A lone tryptophan sits on a helix in the middle of this binding site, with a cluster of phenylalanines nearby and an N-terminal strand at the edge. The target is an unannotated protein from an Actinomycetes bacterium, possibly a single domain of it, and the binder is a nanobody. Every structure and binding outcome here is computed, and nothing is measured.

Target sequence: MEACGLINNSDARVLKEAWVLSSSIRSNAMLYLNKRTDVLPLDRQQLEGIARLSGYPRGGASSLEQDYLAATRRGRAVFEKLFFD

Starting nanobody: EVQLVESGGGLVQAGGSLRLSCAASGFTSAVLFMTWYRQAPGKEREWVAAIIGIFFTRYADSVKGRFTISRDNSKNTVYLQMNSLKPEDTAVYYCNVIQLLEGESYSEYWGQGTQVTVSS

Computed backbone of the complex, before any changes:
Amino acid sequence: MEACGLINNSDARVLKEAWVLSSSIRSNAMLYLNKRTDVLPLDRQQLEGIARLSGYPRGGASSLEQDYLAATRRGRAVFEKLFFD
Amino acid sequence: EVQLVESGGGLVQAGGSLRLSCAASGFTSAVLFMTWYRQAPGKEREWVAAIIGIFFTRYADSVKGRFTISRDNSKNTVYLQMNSLKPEDTAVYYCNVIQLLEGESYSEYWGQGTQVTVSS
Repeated sequence: MEACGLINNSDARVLKEAWVLSSSIRSNAMLYLNKRTDVLPLDRQQLEGIARLSGYPRGGASSLEQDYLAATRRGRAVFEKLFFD
Repeated sequence: EVQLVESGGGLVQAGGSLRLSCAASGFTSAVLFMTWYRQAPGKEREWVAAIIGIFFTRYADSVKGRFTISRDNSKNTVYLQMNSLKPEDTAVYYCNVIQLLEGESYSEYWGQGTQVTVSS
């Protein structure tokens, strides 16, 4: 079964930004850890390595983590509003 | 042409395991949100597990701890590992895909479903 619908500009931007950031960070995490992973590691040295691969400056692990959590929280909220209710 | 191919269903004894697959092809956007739903006879379709983009997973309370959703981005394939199966898990399991499109729109696709039967 197939259907089409509309998403307002703000919601579409939130979903797309969450996807792009998450995809980039996950790809860099898999590259850094040399293994498949679906989660961001809690280890600070691993996070720092991933942050450097992702273009963050030295000491950017906290910024990467905050950006990742904020984008995923916003993306989840929008997705659940639009498609789970 | 868009296609969703579910596989991996079947008959299994209670306590057993099955792994469902949903292979998605023909999509023009890389931004896909994939969800497993199920529908038991005489009941409404309910979501079971979602992998929303690649940024988080979510599970219905009834399957939490027993089911695991995962995604292989290189193939646009989503898996549902179902462990410790119970007779109440018996249902047709459907793959759902939301494709985010340019121009502030989306498309939604459903697979044909795969039967999972858990016997006691």

Numbering is sequential along each chain and follows no antibody scheme. All changes are in the binder, and each design is built from and compared with the reference, the best design so far.

What does Val31→Ile/Arg58→Phe do to the starting nanobody? Predicted affinity is far higher, and this design becomes the reference. In CDR1, Ile31 keeps valine's contact with target Trp19 and adds Lys16. In CDR2, position 58 trades a salt bridge to target Glu80 for packing against Gly75, Arg76, Phe79 and Phe84. Burying a ring may be worth more than the charge pair, but the two changes share the credit.

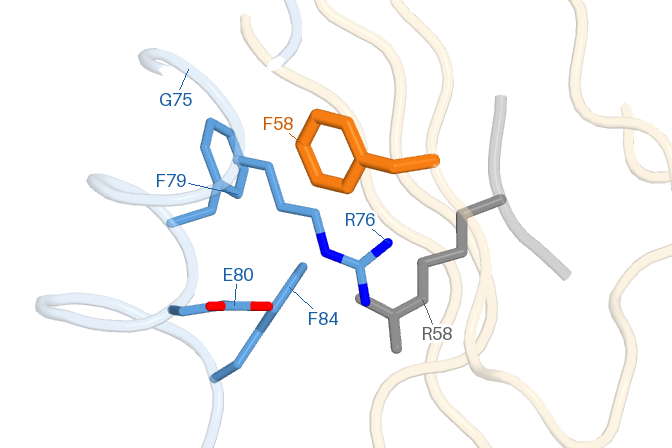
Arg58→Phe, with the old side chain gray, the new one orange, and target Gly75, Arg76, Phe79, Glu80 and Phe84 blue. Only one of the repeated predictions is pictured each time, with dashes for its possible hydrogen bonds; the description keeps to bonds found in a majority of the models.

How does Phe58→His compare? It scores below the reference. Histidine hydrogen-bonds to target Arg76 and touches Glu80, but leaves Gly75 and Phe79. This patch seems to prefer a nonpolar ring, so Phe58 stays.

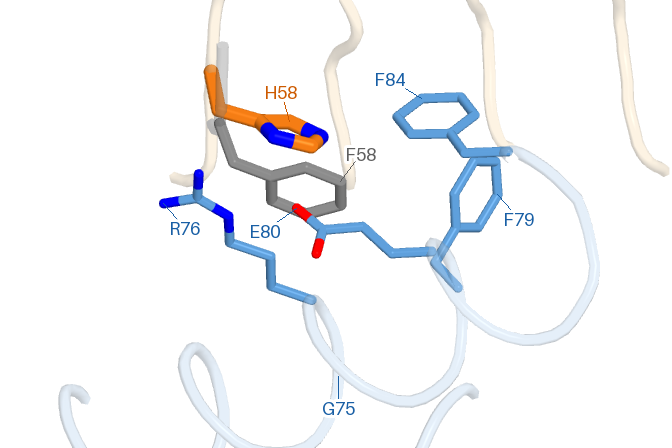
Phe58→His beside target Gly75, Arg76, Phe79, Glu80 and Phe84.

What follows from Phe33→Met in CDR1? Computed binding goes down. Phenylalanine spans target Leu15, Trp19 and Phe79, whereas methionine reaches Phe79 and Phe83. A flexible chain probably bridges these helices less well than a broad ring.

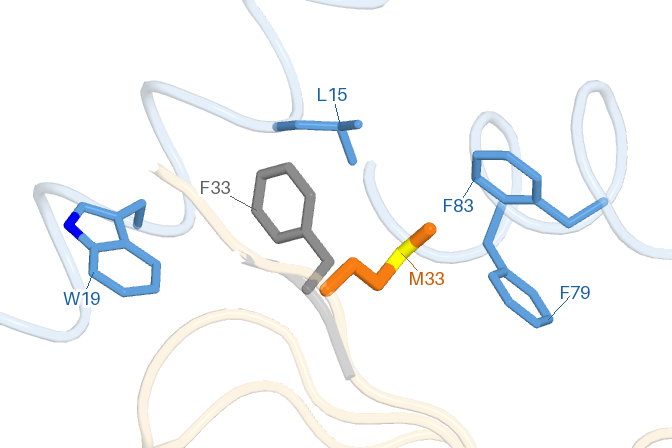
Phe33→Met with target Leu15, Trp19, Phe79 and Phe83.

What about Phe55→Tyr/Ile98→Thr? The pair is predicted to be harmful. In CDR2, Tyr55 gains a hydrogen bond to the backbone of target Thr37 but stops packing against Tyr68. In CDR3, Thr98 still meets target Phe83, as isoleucine does. Both changes add polarity at packed positions, and either could be responsible.

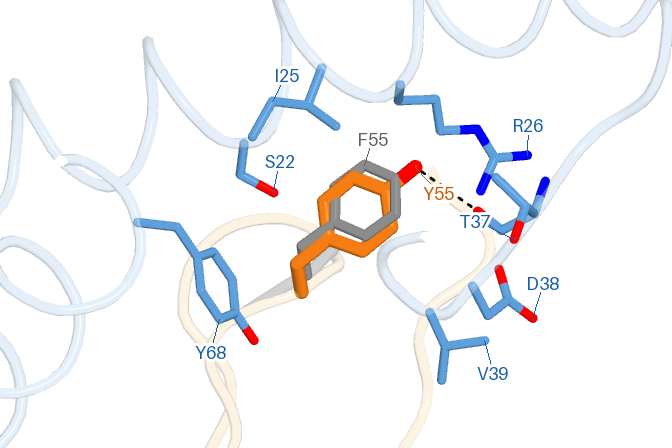
Phe55→Tyr among target Ser22, Ile25, Arg26, Thr37 and Tyr68.

How does Ile98→Tyr/Leu100→Gln fare in CDR3? This design is far less likely to bind, by the model. In the reference, Ile98 rests on target Phe83 and Leu100 on target Ile7. The variant cannot be placed reliably, so crowding by tyrosine and the polarity of glutamine are only possible explanations.

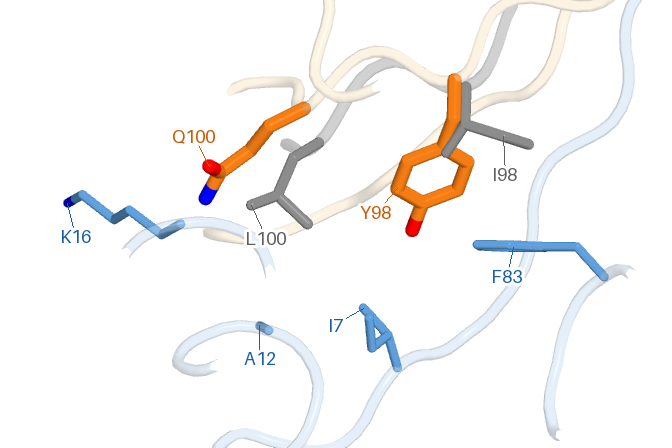
Ile98→Tyr/Leu100→Gln laid onto the earlier pose, near target Ile7, Ala12, Lys16 and Phe83.

What happens with Phe56→Ile in CDR2? Computed binding goes up, and the change is carried forward. Isoleucine keeps target Ala18, Ser22 and Tyr68, gives up Leu21 and Ala71, and gains Thr72. Binder Ile52 also gains a backbone hydrogen bond to target Ser22, suggesting that the smaller side chain lets the loop settle more favorably.

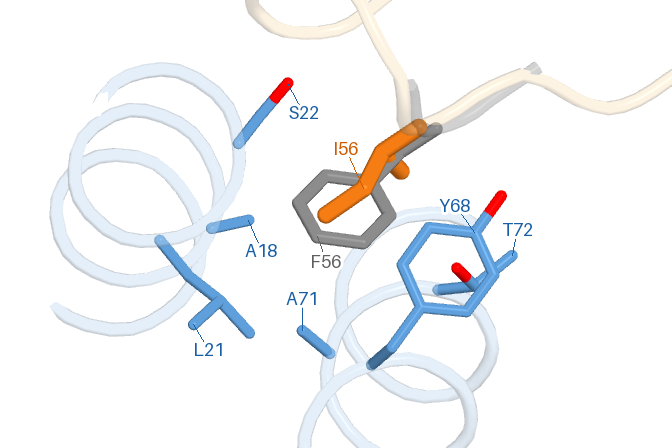
Phe56→Ile against target Ala18, Leu21, Ser22, Tyr68, Ala71 and Thr72.

Where does Leu100→Ile leave the design? Predicted affinity is about the same, and the reference keeps leucine. Isoleucine holds target Ile7 and Lys16 while losing Ala12 and Leu15, so the exact hydrophobic shape appears to have some latitude.

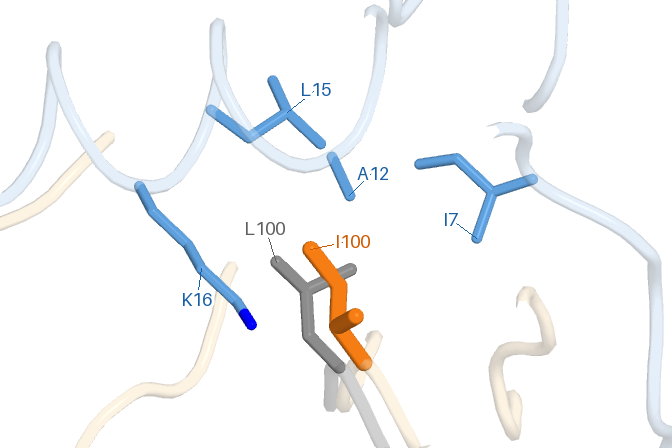
Leu100→Ile beside target Ile7, Ala12, Leu15 and Lys16.

What is the effect of Tyr106→Phe/Tyr109→His in CDR3? The design scores far below the reference. Phe106 preserves the backbone pairing with target Gly5 and the packing on Gly5, Leu6, Ile7 and Phe83. His109 loses tyrosine's hydrogen bond and packing with target Glu2 and only grazes Met1, while binder Leu100 and Glu104 also lose contacts. Position 109 is the likelier cause, though neither change is tested alone.

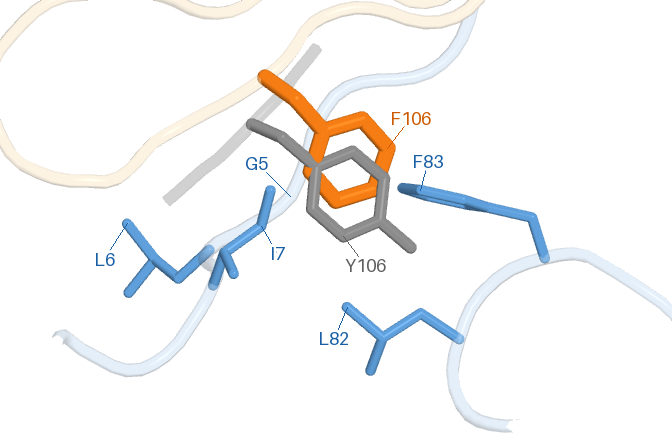
Tyr106→Phe with target Gly5, Leu6, Ile7, Leu82 and Phe83.

How does the model judge Phe33→Leu? Predicted affinity is lower. Leucine retains target Phe79 but, like methionine, misses Leu15 and Trp19. Hydrophobic character apparently is not enough without the ring's reach.

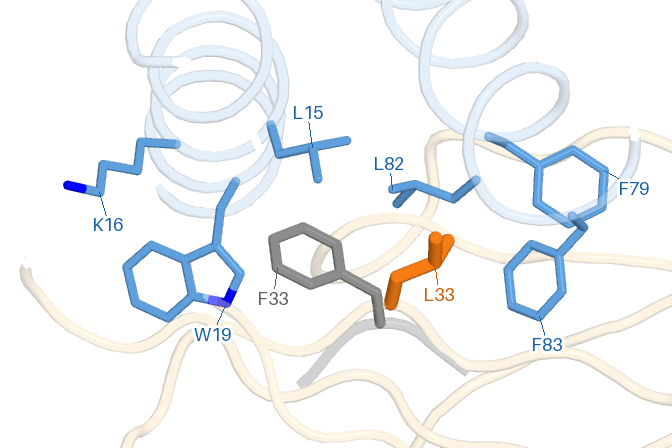
Phe33→Leu near target Leu15, Trp19, Phe79 and Phe83.

What comes of Phe55→Leu? It scores above the reference and replaces it. Leucine drops target Thr37 but keeps Ile25, Arg26, Asp38 and Val39, along with the backbone hydrogen bonds to Ser22 and Tyr68. Binder Ile52 now reaches target Gly75, and binder Ile56 reaches target Ala71, so less bulk here may help the neighbors fit.

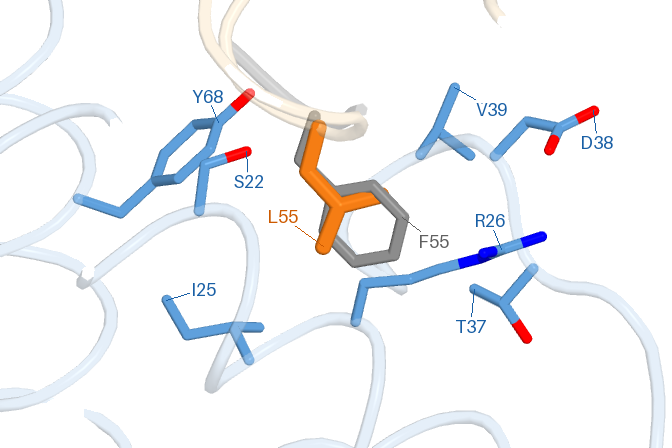
Phe55→Leu among target Ile25, Arg26, Thr37, Asp38 and Val39.

What does Leu100→Asn do? Computed binding falls sharply. Leucine lies against target Ile7, Ala12, Leu15 and Lys16, and with asparagine the model finds no dependable bound arrangement. Since isoleucine is tolerated, a short polar amide probably suits this largely nonpolar surface poorly.

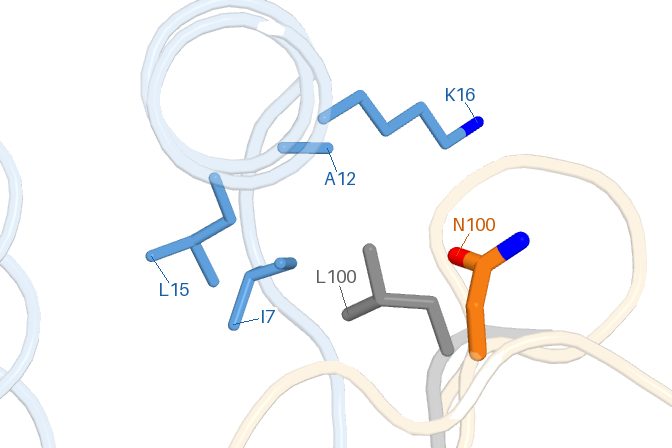
Leu100→Asn with target Ile7, Ala12, Leu15 and Lys16.

And Ile31→Ser/Tyr106→Gly? Together they are predicted to be very harmful. Ser31 scarcely reaches target Trp19, which isoleucine packs against. Gly106 loses the ring's contacts with target Gly5, Leu6, Ile7 and Phe83, and its backbone hydrogen bond moves from Gly5 to Ile7. Both remove packing surface, and their effects cannot be separated.

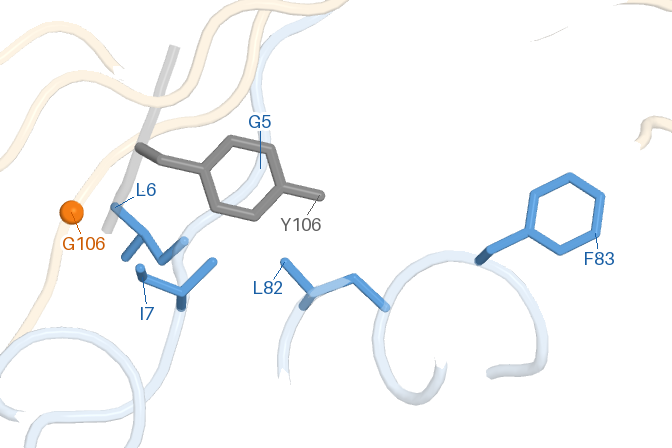
Tyr106→Gly beside target Gly5, Leu6, Ile7, Leu82 and Phe83.

How does Ile56→Val/Ser107→Asp turn out? By the model, it is less likely to bind. Val56 loses target Ala18 and Ala71 and the backbone hydrogen bond to Ser22. Position 107, in CDR3, only brushes the target's strand either way. The contacts point to the shorter valine, although the new charge may contribute.

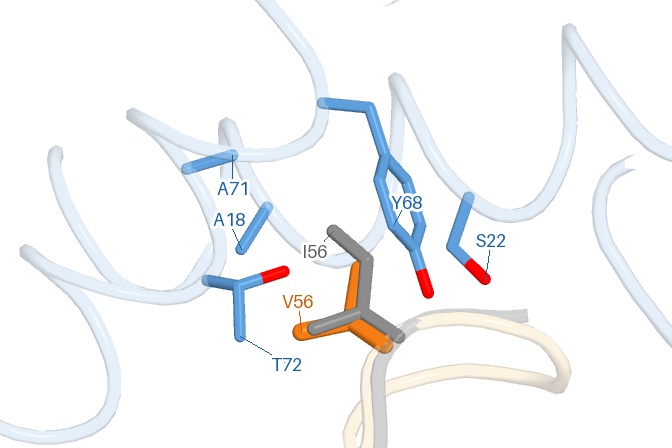
Ile56→Val against target Ala18, Ser22, Tyr68, Ala71 and Thr72.

What happens with Leu55→Pro/Ile56→His? Predicted affinity is far lower. Both positions lose their backbone hydrogen bonds, leaving Pro55 against target Asp38 and Tyr68, and His56 against only target Thr72. Proline lacks a backbone NH and histidine is more polar than isoleucine, so either may unseat the loop.

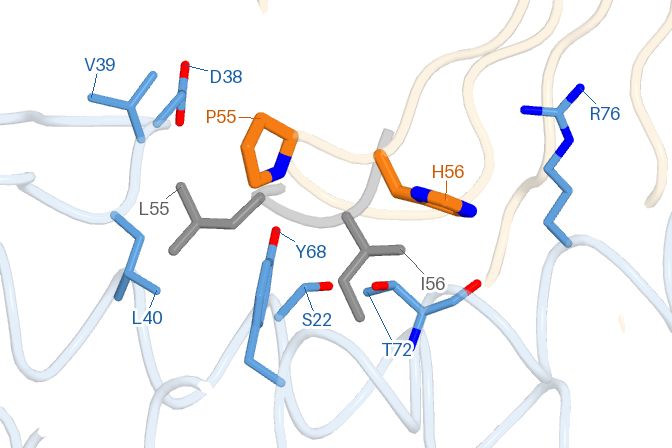
Leu55→Pro/Ile56→His near target Ser22, Asp38, Val39, Tyr68 and Thr72.

How does Ile52→Leu fare in CDR2? It scores below the reference. Isoleucine touches target Ala18, Trp19, Gly75 and Phe79 and makes a backbone hydrogen bond to Ser22, while leucine keeps only Ala18. The two are the same size, so the position of the branch likely matters.

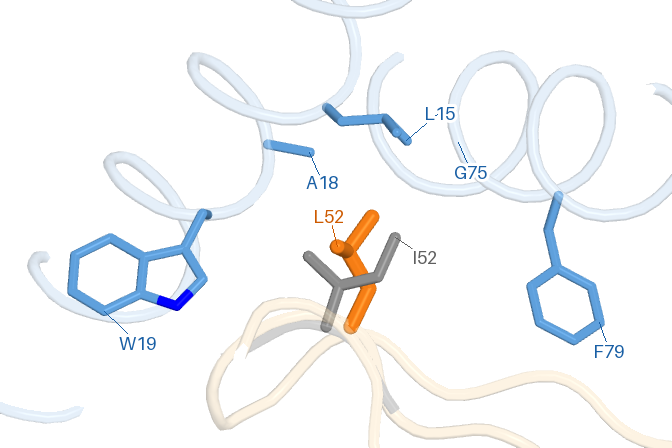
Ile52→Leu among target Leu15, Ala18, Trp19, Gly75 and Phe79.

What about Thr35→Tyr in CDR1? Computed binding goes down steeply. The side chain shifts from target Phe84 to Phe79 and Phe83, and binder Tyr37 also loses its contact with target Phe84. The large ring may disturb an already well-filled space.

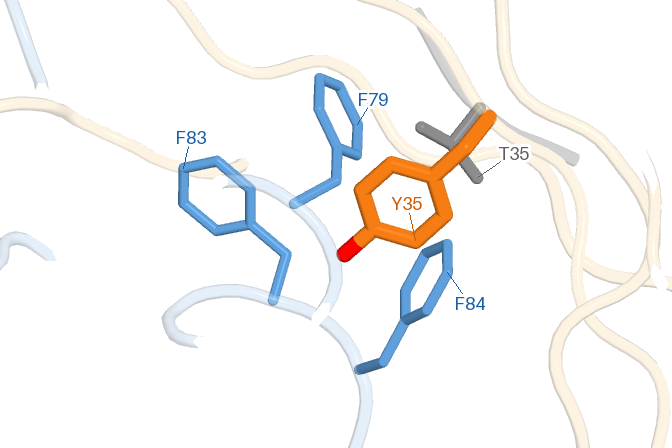
Thr35→Tyr facing target Phe79, Phe83 and Phe84.

What results from Ile56→Met/Ser105→Leu? Predicted affinity is lower. Met56 gains target Leu21 but loses Thr72 and the backbone hydrogen bond to Ser22. In CDR3, position 105 remains at the fringe of target Gly5, Leu6 and Ile7. A poorer fit at 56 is plausible, but this pair does not isolate it.

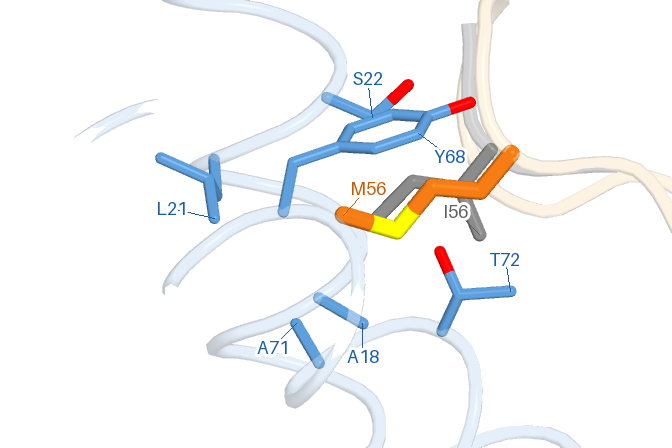
Ile56→Met with target Ala18, Leu21, Ser22, Tyr68, Ala71 and Thr72.

What does Ala30→Ile do in CDR1? It is predicted to be harmless but brings no clear gain, so alanine stays. Isoleucine turns a glancing contact with target Trp19 into real packing, and the contacts do not explain why that earns nothing.

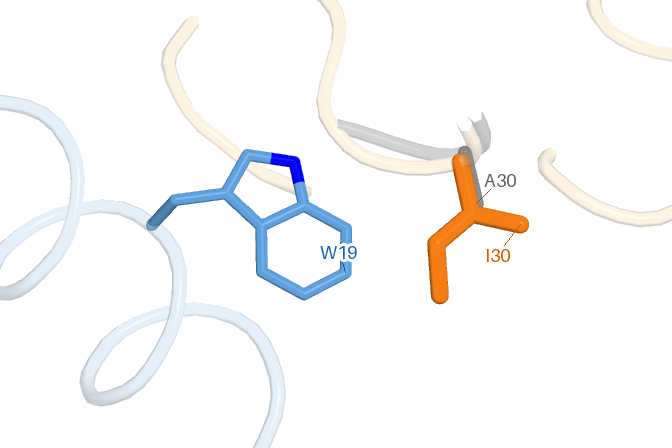
Ala30→Ile beside target Trp19.

The best design overall carries Val31→Ile/Phe55→Leu/Phe56→Ile/Arg58→Phe. Its predicted affinity is far higher than that of the start, and its interface is modelled with confidence.

Final nanobody: EVQLVESGGGLVQAGGSLRLSCAASGFTSAILFMTWYRQAPGKEREWVAAIIGILITFYADSVKGRFTISRDNSKNTVYLQMNSLKPEDTAVYYCNVIQLLEGESYSEYWGQGTQVTVSS

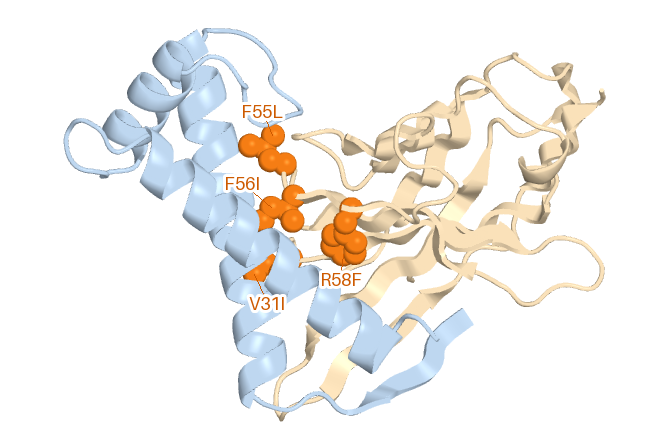
The final complex, with the target pale blue, the binder pale orange and the side chains that differ from the start as orange spheres.

The predictions favor a binder that covers target Trp19, Phe79, Phe83 and Phe84 with closely fitted nonpolar side chains: phenylalanine at binder positions 33 and 58, isoleucine at 52, and a small residue such as threonine at 35. Isoleucine also appears suitable at 31 and 98, though that evidence comes only from paired changes. In CDR2, Leu55 and Ile56 are favored over phenylalanines, with the loop backbone hydrogen-bonded to target Ser22 and Tyr68. In CDR3, the model prefers leucine or isoleucine at 100 and a backbone paired with the target's N-terminal strand, with Tyr106 and Tyr109 best retained. The predictions argue against polar residues at 58 or 100, losing the ring at 33, adding bulk at 35, moving the branch at 52, and changes that break the backbone hydrogen bonds of CDR2.